Reading the interface of a nanobody and an ArsR family regulator

The surface this nanobody covers is mostly helical, formed by stretches near both ends of the target chain. The target is an ArsR family transcriptional regulator from Armatimonadota.

Target sequence: MPDVIAIFKALSDPTRLAVYNCIRCCGPTCGYSTDSGQCCGSCDGTAICAIRCQVPCAPSTLTHHLNELRDAGLIETEKRGRVVYCKVKPDALGAIATFVSGK

Starting binder sequence: QVQLQESGGGLVQPGGSLRLSCAASGFSLSNAWLYWVRQAPGEGREWVSVIIGAGGITYYADSVKGRFTIARDNVKNTLYLLMDSLKSDDTAVYYCAAVELSPRGDELHKHWGQGTQVTVSS

Co-folded model of the target and the binder:
Amino acid sequence: MPDVIAIFKALSDPTRLAVYNCIRCCGPTCGYSTDSGQCCGSCDGTAICAIRCQVPCAPSTLTHHLNELRDAGLIETEKRGRVVYCKVKPDALGAIATFVSGK
Amino acid sequence: QVQLQESGGGLVQPGGSLRLSCAASGFSLSNAWLYWVRQAPGEGREWVSVIIGAGGITYYADSVKGRFTIARDNVKNTLYLLMDSLKSDDTAVYYCAAVELSPRGDELHKHWGQGTQVTVSS
Repeated sequence: MPDVIAIFKALSDPTRLAVYNCIRCCGPTCGYSTDSGQCCGSCDGTAICAIRCQVPCAPSTLTHHLNELRDAGLIETEKRGRVVYCKVKPDALGAIATFVSGK
Repeated sequence: QVQLQESGGGLVQPGGSLRLSCAASGFSLSNAWLYWVRQAPGEGREWVSVIIGAGGITYYADSVKGRFTIARDNVKNTLYLLMDSLKSDDTAVYYCAAVELSPRGDELHKHWGQGTQVTVSS
């Protein structure tokens, strides 16, 4: 079961939350170019979409945010060349729903 | 001392609308997870809607999606639930809630309001 405290911490940074929401919106074909800092592809079910983050486009800063999201169990990542492909993990979304429903 | 106080409930006909308010004191709503849950008589609690973090990302339970809107006013430190197209199944006590991280960073604290009754009846 995903760690709800880790999820809360990961989503408490406004920039990291925006990155997560971009991944969630684009679905499993979302990708991000570590060189340009821009989304690749489309959210309509074609081609790959890279996460366009609201931070400066420094690749190391975005990589840090992606690592934090992955380590919290919020996303899966796969690097293909210079592009990191991301998708949300449904287990994390279920843990949020369970936590907000309980006492 | 964190306090949440709901208001805006009442009796309404099917198809009607209500706006619930949740005034917060003792903490800022801007960075918390904020959510509404409801409880009908004799039933368990049902998650309704959540708004997450400073970015204001929202989620809704399938039973209310498209009919309810969660909103936050950081100036008034108030959370809202705008309810449209109300049905008898929406009859419940509605609670607002907030989650914040403990000062030590090692646990989450939930804060609950006292509830406001919503009754949808012809």

All structures and mutation effects here come from computation, not from experiment. Numbering runs sequentially along each chain, with no antibody scheme. Each step mutates the parent sequence, meaning the best binder so far, and is compared with it.

Does S to D at position 102, in CDR3, impair binding to the target?

Result: Yes, predicted binding is severely impaired. The serine has no stable target contact, yet with aspartate the binder cannot be placed reliably. The contacts do not explain why.

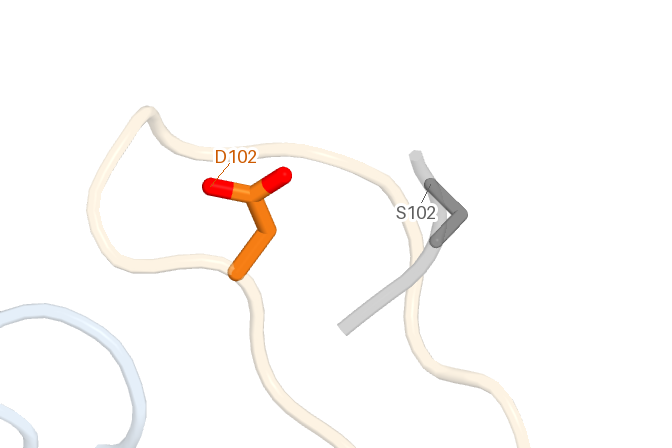
S to D at position 102, overlaid on the parent's pose, with the old side chain gray and the new orange; target residues, blue in close-ups, are too distant to appear. Dashes in these pictures mark polar contacts in a single prediction; some don't hold up in repeat predictions, and the text doesn't count them.

Would you expect W to G at position 33 (CDR1), with L to N at position 101 (CDR3), to loosen the binder's hold?

Result: Yes, the modelled hold loosens greatly. In the parent sequence, W33 rests against target I7, F8 and I96, and L101 against target F8 and K9. The mutant has no dependable pose, plausibly because both mutations strip away nonpolar surface around F8.

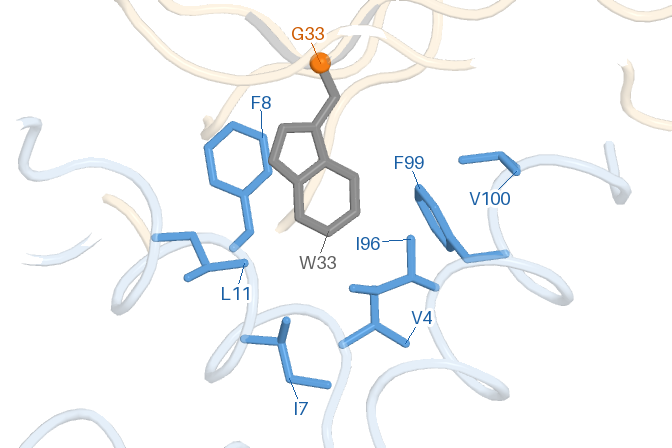
W to G at position 33, overlaid on the parent's pose, with target I7, F8 and I96.

What consequence does P to E at position 103, in CDR3, have for binding?

Result: Predicted binding becomes weaker, and the pose is uncertain. The proline makes no lasting target contact, but its rigid ring may help shape the loop.

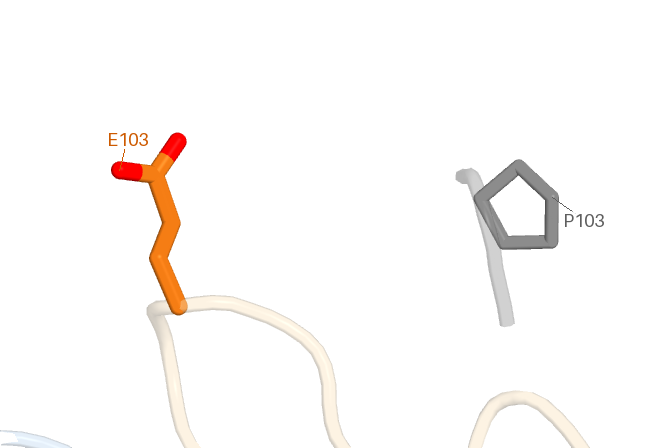
P to E at position 103, overlaid on the parent's pose, with no target residue in range.

Does I to W at position 52, in CDR2, impair binding?

Result: Yes, computed binding is impaired. The isoleucine lies against target L17. Tryptophan yields no clear binding arrangement and may be too bulky here.

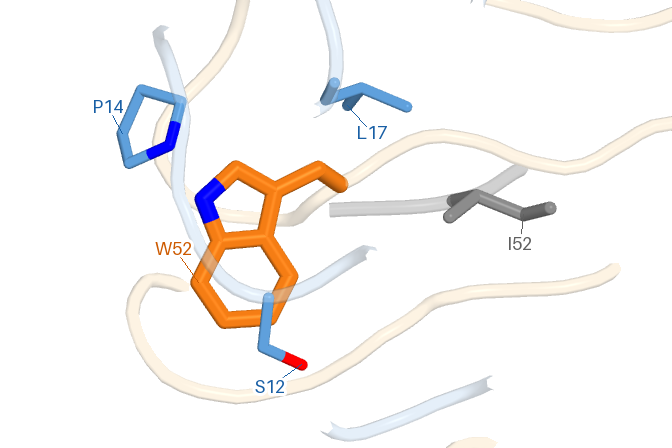
I to W at position 52, near target S12, P14 and L17.

Would you expect G to D at position 55 (CDR2), with L to K at position 108 (CDR3), to loosen the hold?

Result: Yes, it is predicted to loosen sharply. Binder G55 only grazes target L17, whereas L108 nestles among target V4, I5, F8 and F99. Burying a charge there could explain why no reliable pose emerges, though the two mutations are not separated.

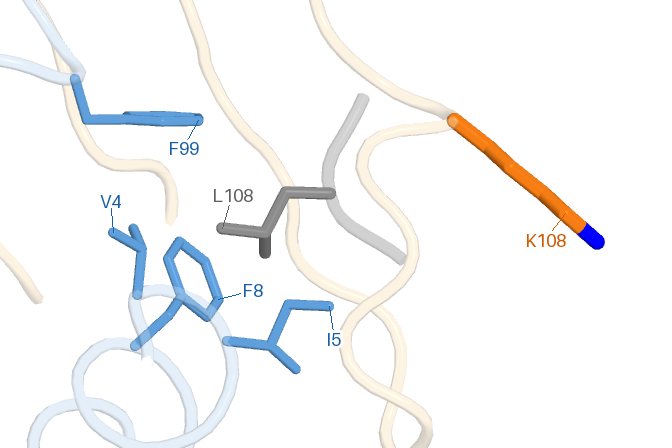
L to K at position 108, overlaid on the parent's pose, with target V4, I5, F8 and F99.

What consequence does V to F at position 50 (CDR2), with L to D at position 108, have?

Result: Predicted binding becomes much weaker, with no settled pose. Aspartate brings the opposite charge to the same nonpolar patch. Binder V50 just brushes target V100, and a larger ring there may add its own cost.

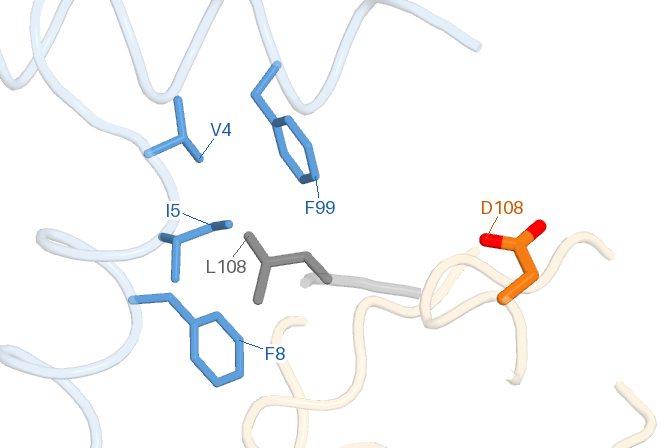
L to D at position 108, overlaid on the parent's pose, with target V4, I5, F8 and F99.

Does Y to F at position 59 (CDR2), with L to V at position 108, impair binding?

Result: No; predicted binding is about the same, and the parent sequence stays. Binder F59 still touches target R24 and L93 but lacks the hydroxyl that hydrogen-bonds to R24. The shorter V108 reaches only target F99, and binder L101 loses target K9. The pair may be tolerated because it keeps nonpolar surface at both sites.

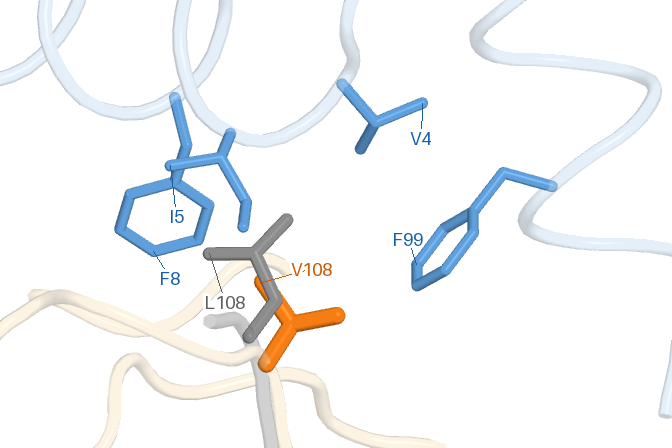
L to V at position 108, with target V4, I5, F8 and F99.

Would you expect I to L at position 57, with Y to N at position 59, both in CDR2, to loosen the hold?

Result: Yes, the computed hold is far looser, and the binder's placement is doubtful. The parent's I57 meets target L17 and N21, while Y59 covers target R24 and L93. Losing the aromatic ring is a plausible cause, but the leucine may contribute.

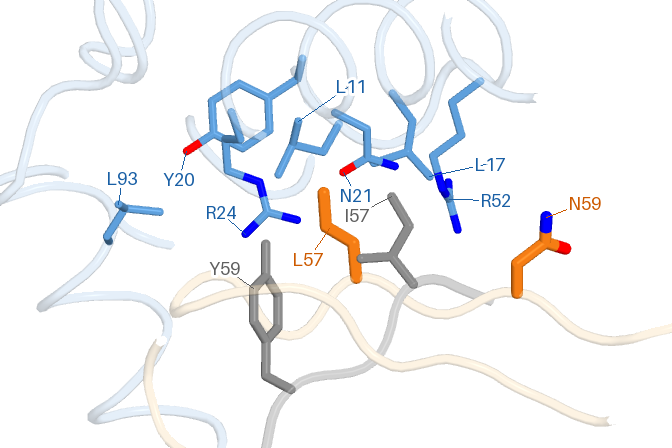
I to L at position 57 and Y to N at position 59, with target L17, N21, R24 and L93.

What consequence does V to K at position 99, in CDR3, have?

Result: Predicted binding becomes much weaker. The valine sits against target F8 and F99, rings that probably accommodate a long, charged side chain poorly. No trustworthy pose is found with lysine.

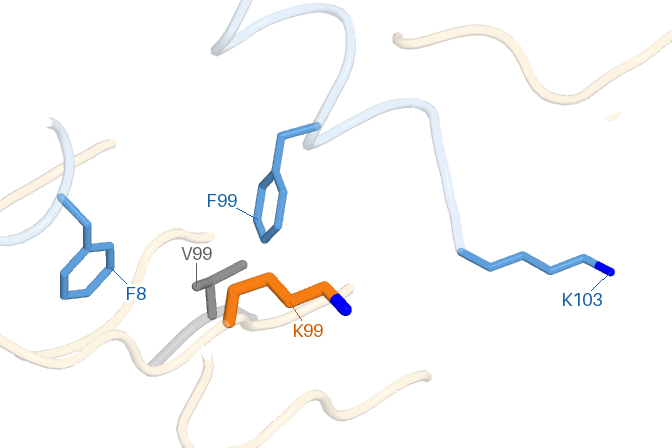
V to K at position 99, overlaid on the parent's pose, with target F8, F99 and K103.

Does I to F at position 57 impair binding?

Result: No, it greatly improves predicted binding and joins the parent sequence. Where isoleucine meets target L17 and N21, phenylalanine spans L17, Y20, R24 and L93, apparently filling the space between helices better. The backbone of binder G56 gains a hydrogen bond to target N21 and binder W33 reaches target V4, although binder Y59 stops leaning on R24.

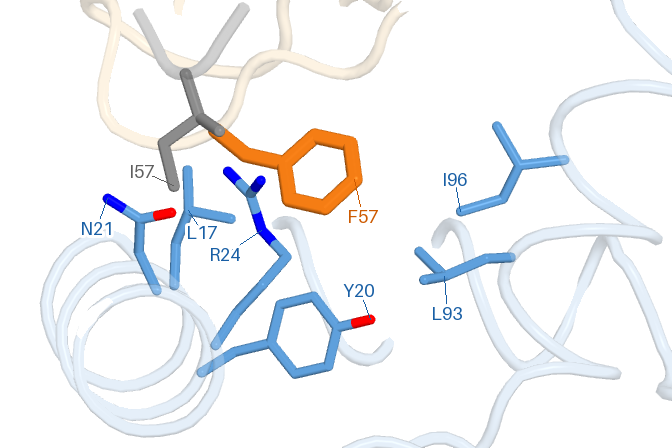
I to F at position 57, with target L17, Y20, R24 and L93.

Would you expect N to D at position 31 (CDR1), with L to F at position 101, to loosen the hold?

Result: Yes, the modelled hold loosens greatly. Binder residue 31 loses its faint touch on target F8, and framework W47 loses target S101. Binder F101 keeps leucine's partners, target F8 and K9, so the contacts hardly explain so large a drop.

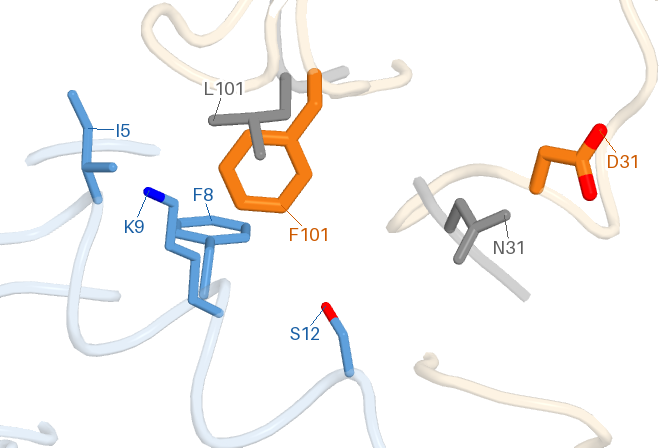
L to F at position 101 and N to D at position 31, with target I5, F8, K9 and S12.

What consequence does F to P at position 57 have?

Result: Predicted binding becomes much weaker. Proline touches target L17 and N21 but gives up Y20, R24 and L93. Backbone hydrogen bonds from binder G56 to target N21 and binder T58 to target R24 also vanish, suggesting a distorted loop.

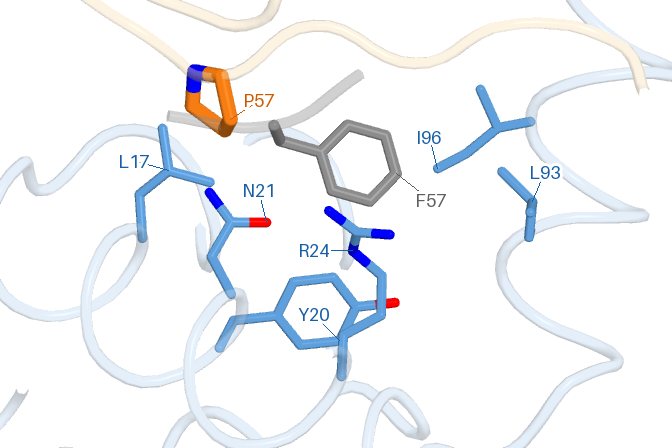
F to P at position 57, with target L17, Y20, N21, R24 and L93.

Does N to D at position 31 impair binding on its own?

Result: Yes, computed binding is impaired. The light contact with target F8 goes, as does the bond from binder G56 to target N21. The drop is smaller than with F101 also present, so that ring probably carries a separate cost.

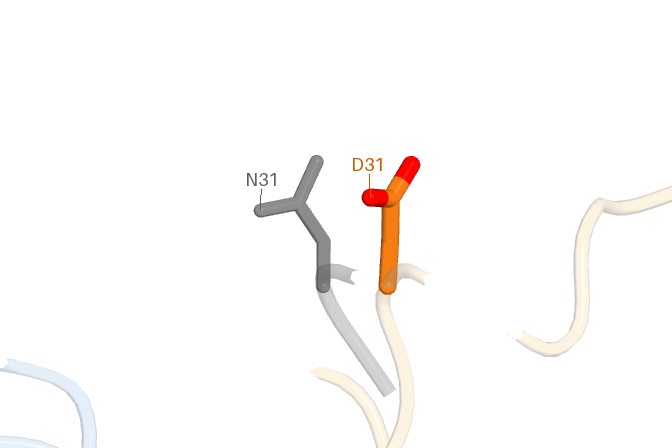
N to D at position 31, with the old binder overlaid on the new pose and no target residue in range.

Would you expect F to Y at position 57 to loosen the hold?

Result: Yes, it is predicted to loosen. Tyrosine contacts target L17 and N21 and leaves Y20, R24 and L93, perhaps because its hydroxyl fits poorly where the phenylalanine ring sits. A new hydrogen bond from binder Y59 to target N21 does not compensate.

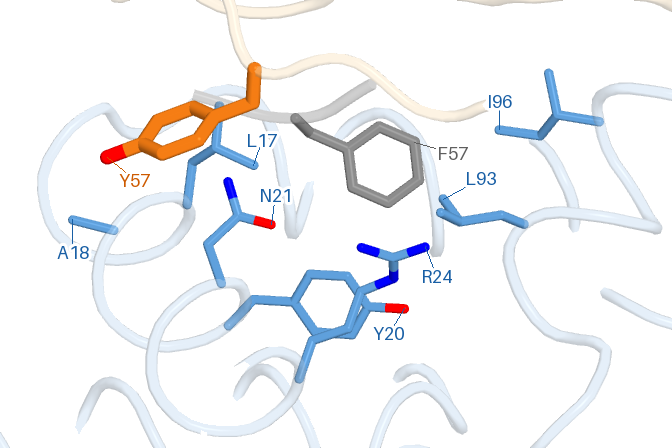
F to Y at position 57, with target L17, Y20, N21, R24 and L93.

What consequence does W to F at position 33, with K to L at position 110 (CDR3), have?

Result: Predicted binding becomes much weaker, with no convincing pose. The parent's W33 spans target V4, I7, F8 and I96, which a smaller ring may fail to cover. Its K110 lies against target F99 and hydrogen-bonds to the backbone of F99 and G102. This step alone cannot say which loss matters.

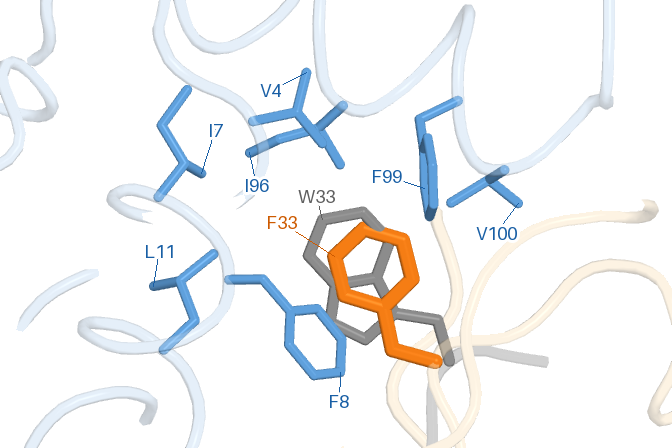
W to F at position 33, with target V4, I7, F8 and I96.

Does S to T at position 28 (CDR1), with K to L at position 110, impair binding?

Result: No, it improves predicted binding, and both mutations enter the parent sequence. Neither residue at 28 holds a target contact. Binder L110 trades lysine's hydrogen bonds for nonpolar contact with target V100, which framework W112 now also touches, while W47 leaves it. Binder Y35 gains a hydrogen bond to the target I96 backbone, binder Y59 reaches target A97, and binder R45 no longer sits near the like-charged target K103. Leucine is the likelier contributor, though it is not tested alone, and the previous drop now points toward the loss of W33.

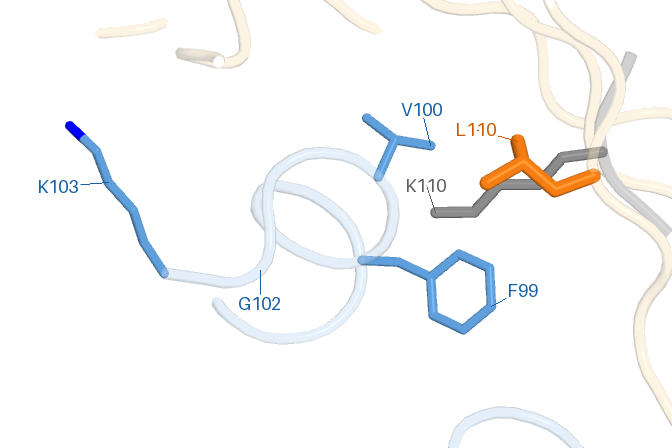
K to L at position 110, with target F99, V100, G102 and K103.

Would you expect I to L at position 52 to loosen the hold?

Result: No, the modelled hold is essentially unchanged, and the parent sequence keeps isoleucine. Leucine, similar in size and equally nonpolar, retains target L17 and adds L11 without evident benefit.

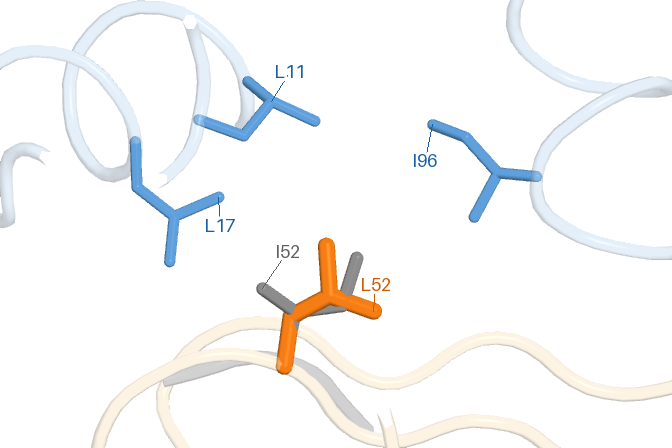
I to L at position 52, with target L11, L17 and I96.

What consequence does F to Y at position 57 have in the current parent sequence?

Result: Predicted binding becomes much weaker. Tyrosine again settles on target L17 and N21, abandoning Y20, R24 and L93. Binder W33 also exchanges target V4 and I7 for L11, and binder Y35 loses its bond to target I96, which may explain the steeper cost.

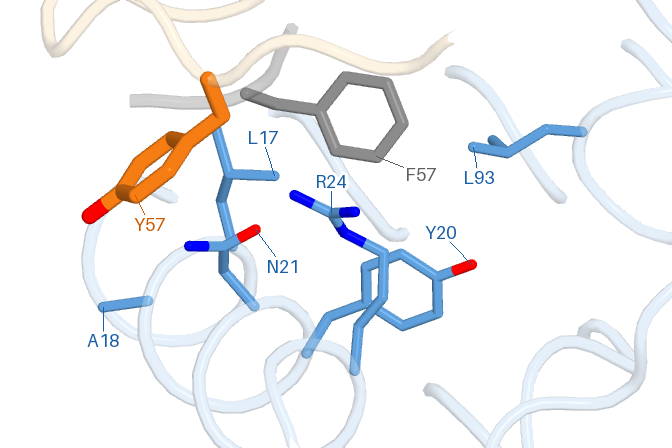
F to Y at position 57, with target L17, A18, Y20, N21, R24 and L93.

Does Y to W at position 35 (CDR1), with G to K at position 56 (CDR2), impair binding?

Result: Yes, computed binding is severely impaired. Binder W35 keeps target V100 and touches I96 and A97, but loses tyrosine's hydrogen bond to I96. The backbone bonds from binder residues 56 and 58 to target N21 and R24 disappear too. Either mutation could be responsible.

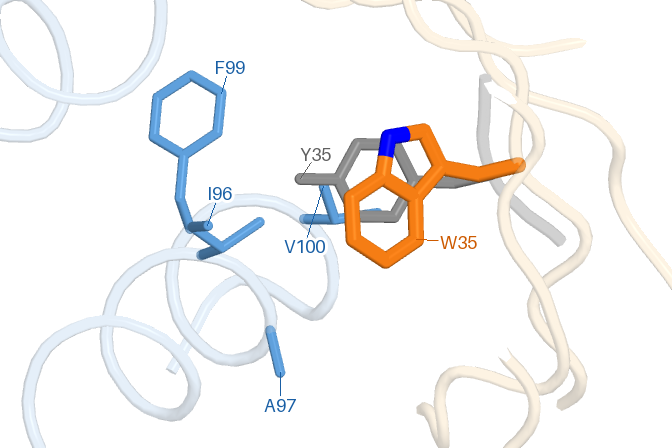
Y to W at position 35, with target I96, A97, F99 and V100.

The best design carries S to T at position 28, I to F at position 57 and K to L at position 110. It is predicted to bind far better than the start, with a confidently modelled interface.

Final binder sequence: QVQLQESGGGLVQPGGSLRLSCAASGFTLSNAWLYWVRQAPGEGREWVSVIIGAGGFTYYADSVKGRFTIARDNVKNTLYLLMDSLKSDDTAVYYCAAVELSPRGDELHLHWGQGTQVTVSS

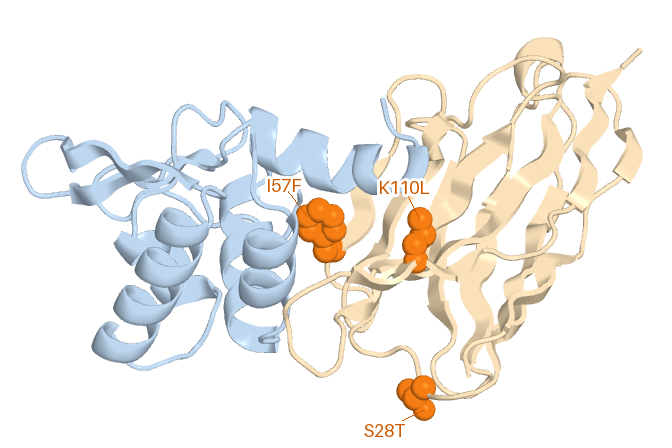
The final complex, with the target pale blue, the binder pale orange and side chains that differ from the start as orange spheres.

The predictions favor a binder that covers these helices with well-fitted nonpolar side chains. The clearest preference is phenylalanine at 57, against target L17, Y20, R24 and L93. Around target F8, they favor tryptophan at 33 and aliphatic residues at 99, 101 and 108, while leucine at 110 suits target V100, though much of this evidence comes from paired mutations. Position 52 accepts isoleucine or leucine, and 59 appears to prefer an aromatic ring. Hydrogen bonds from binder Y35 and the backbone of G56 and T58 seem worth preserving.

The predictions disfavor charges at 99 and 108, extra bulk at 52 and probably 101, a smaller residue at 33, and proline or tyrosine at 57. They also disfavor the acidic residues tried at binder positions 31, 102 and 103, even though these sites make little or no contact with the target.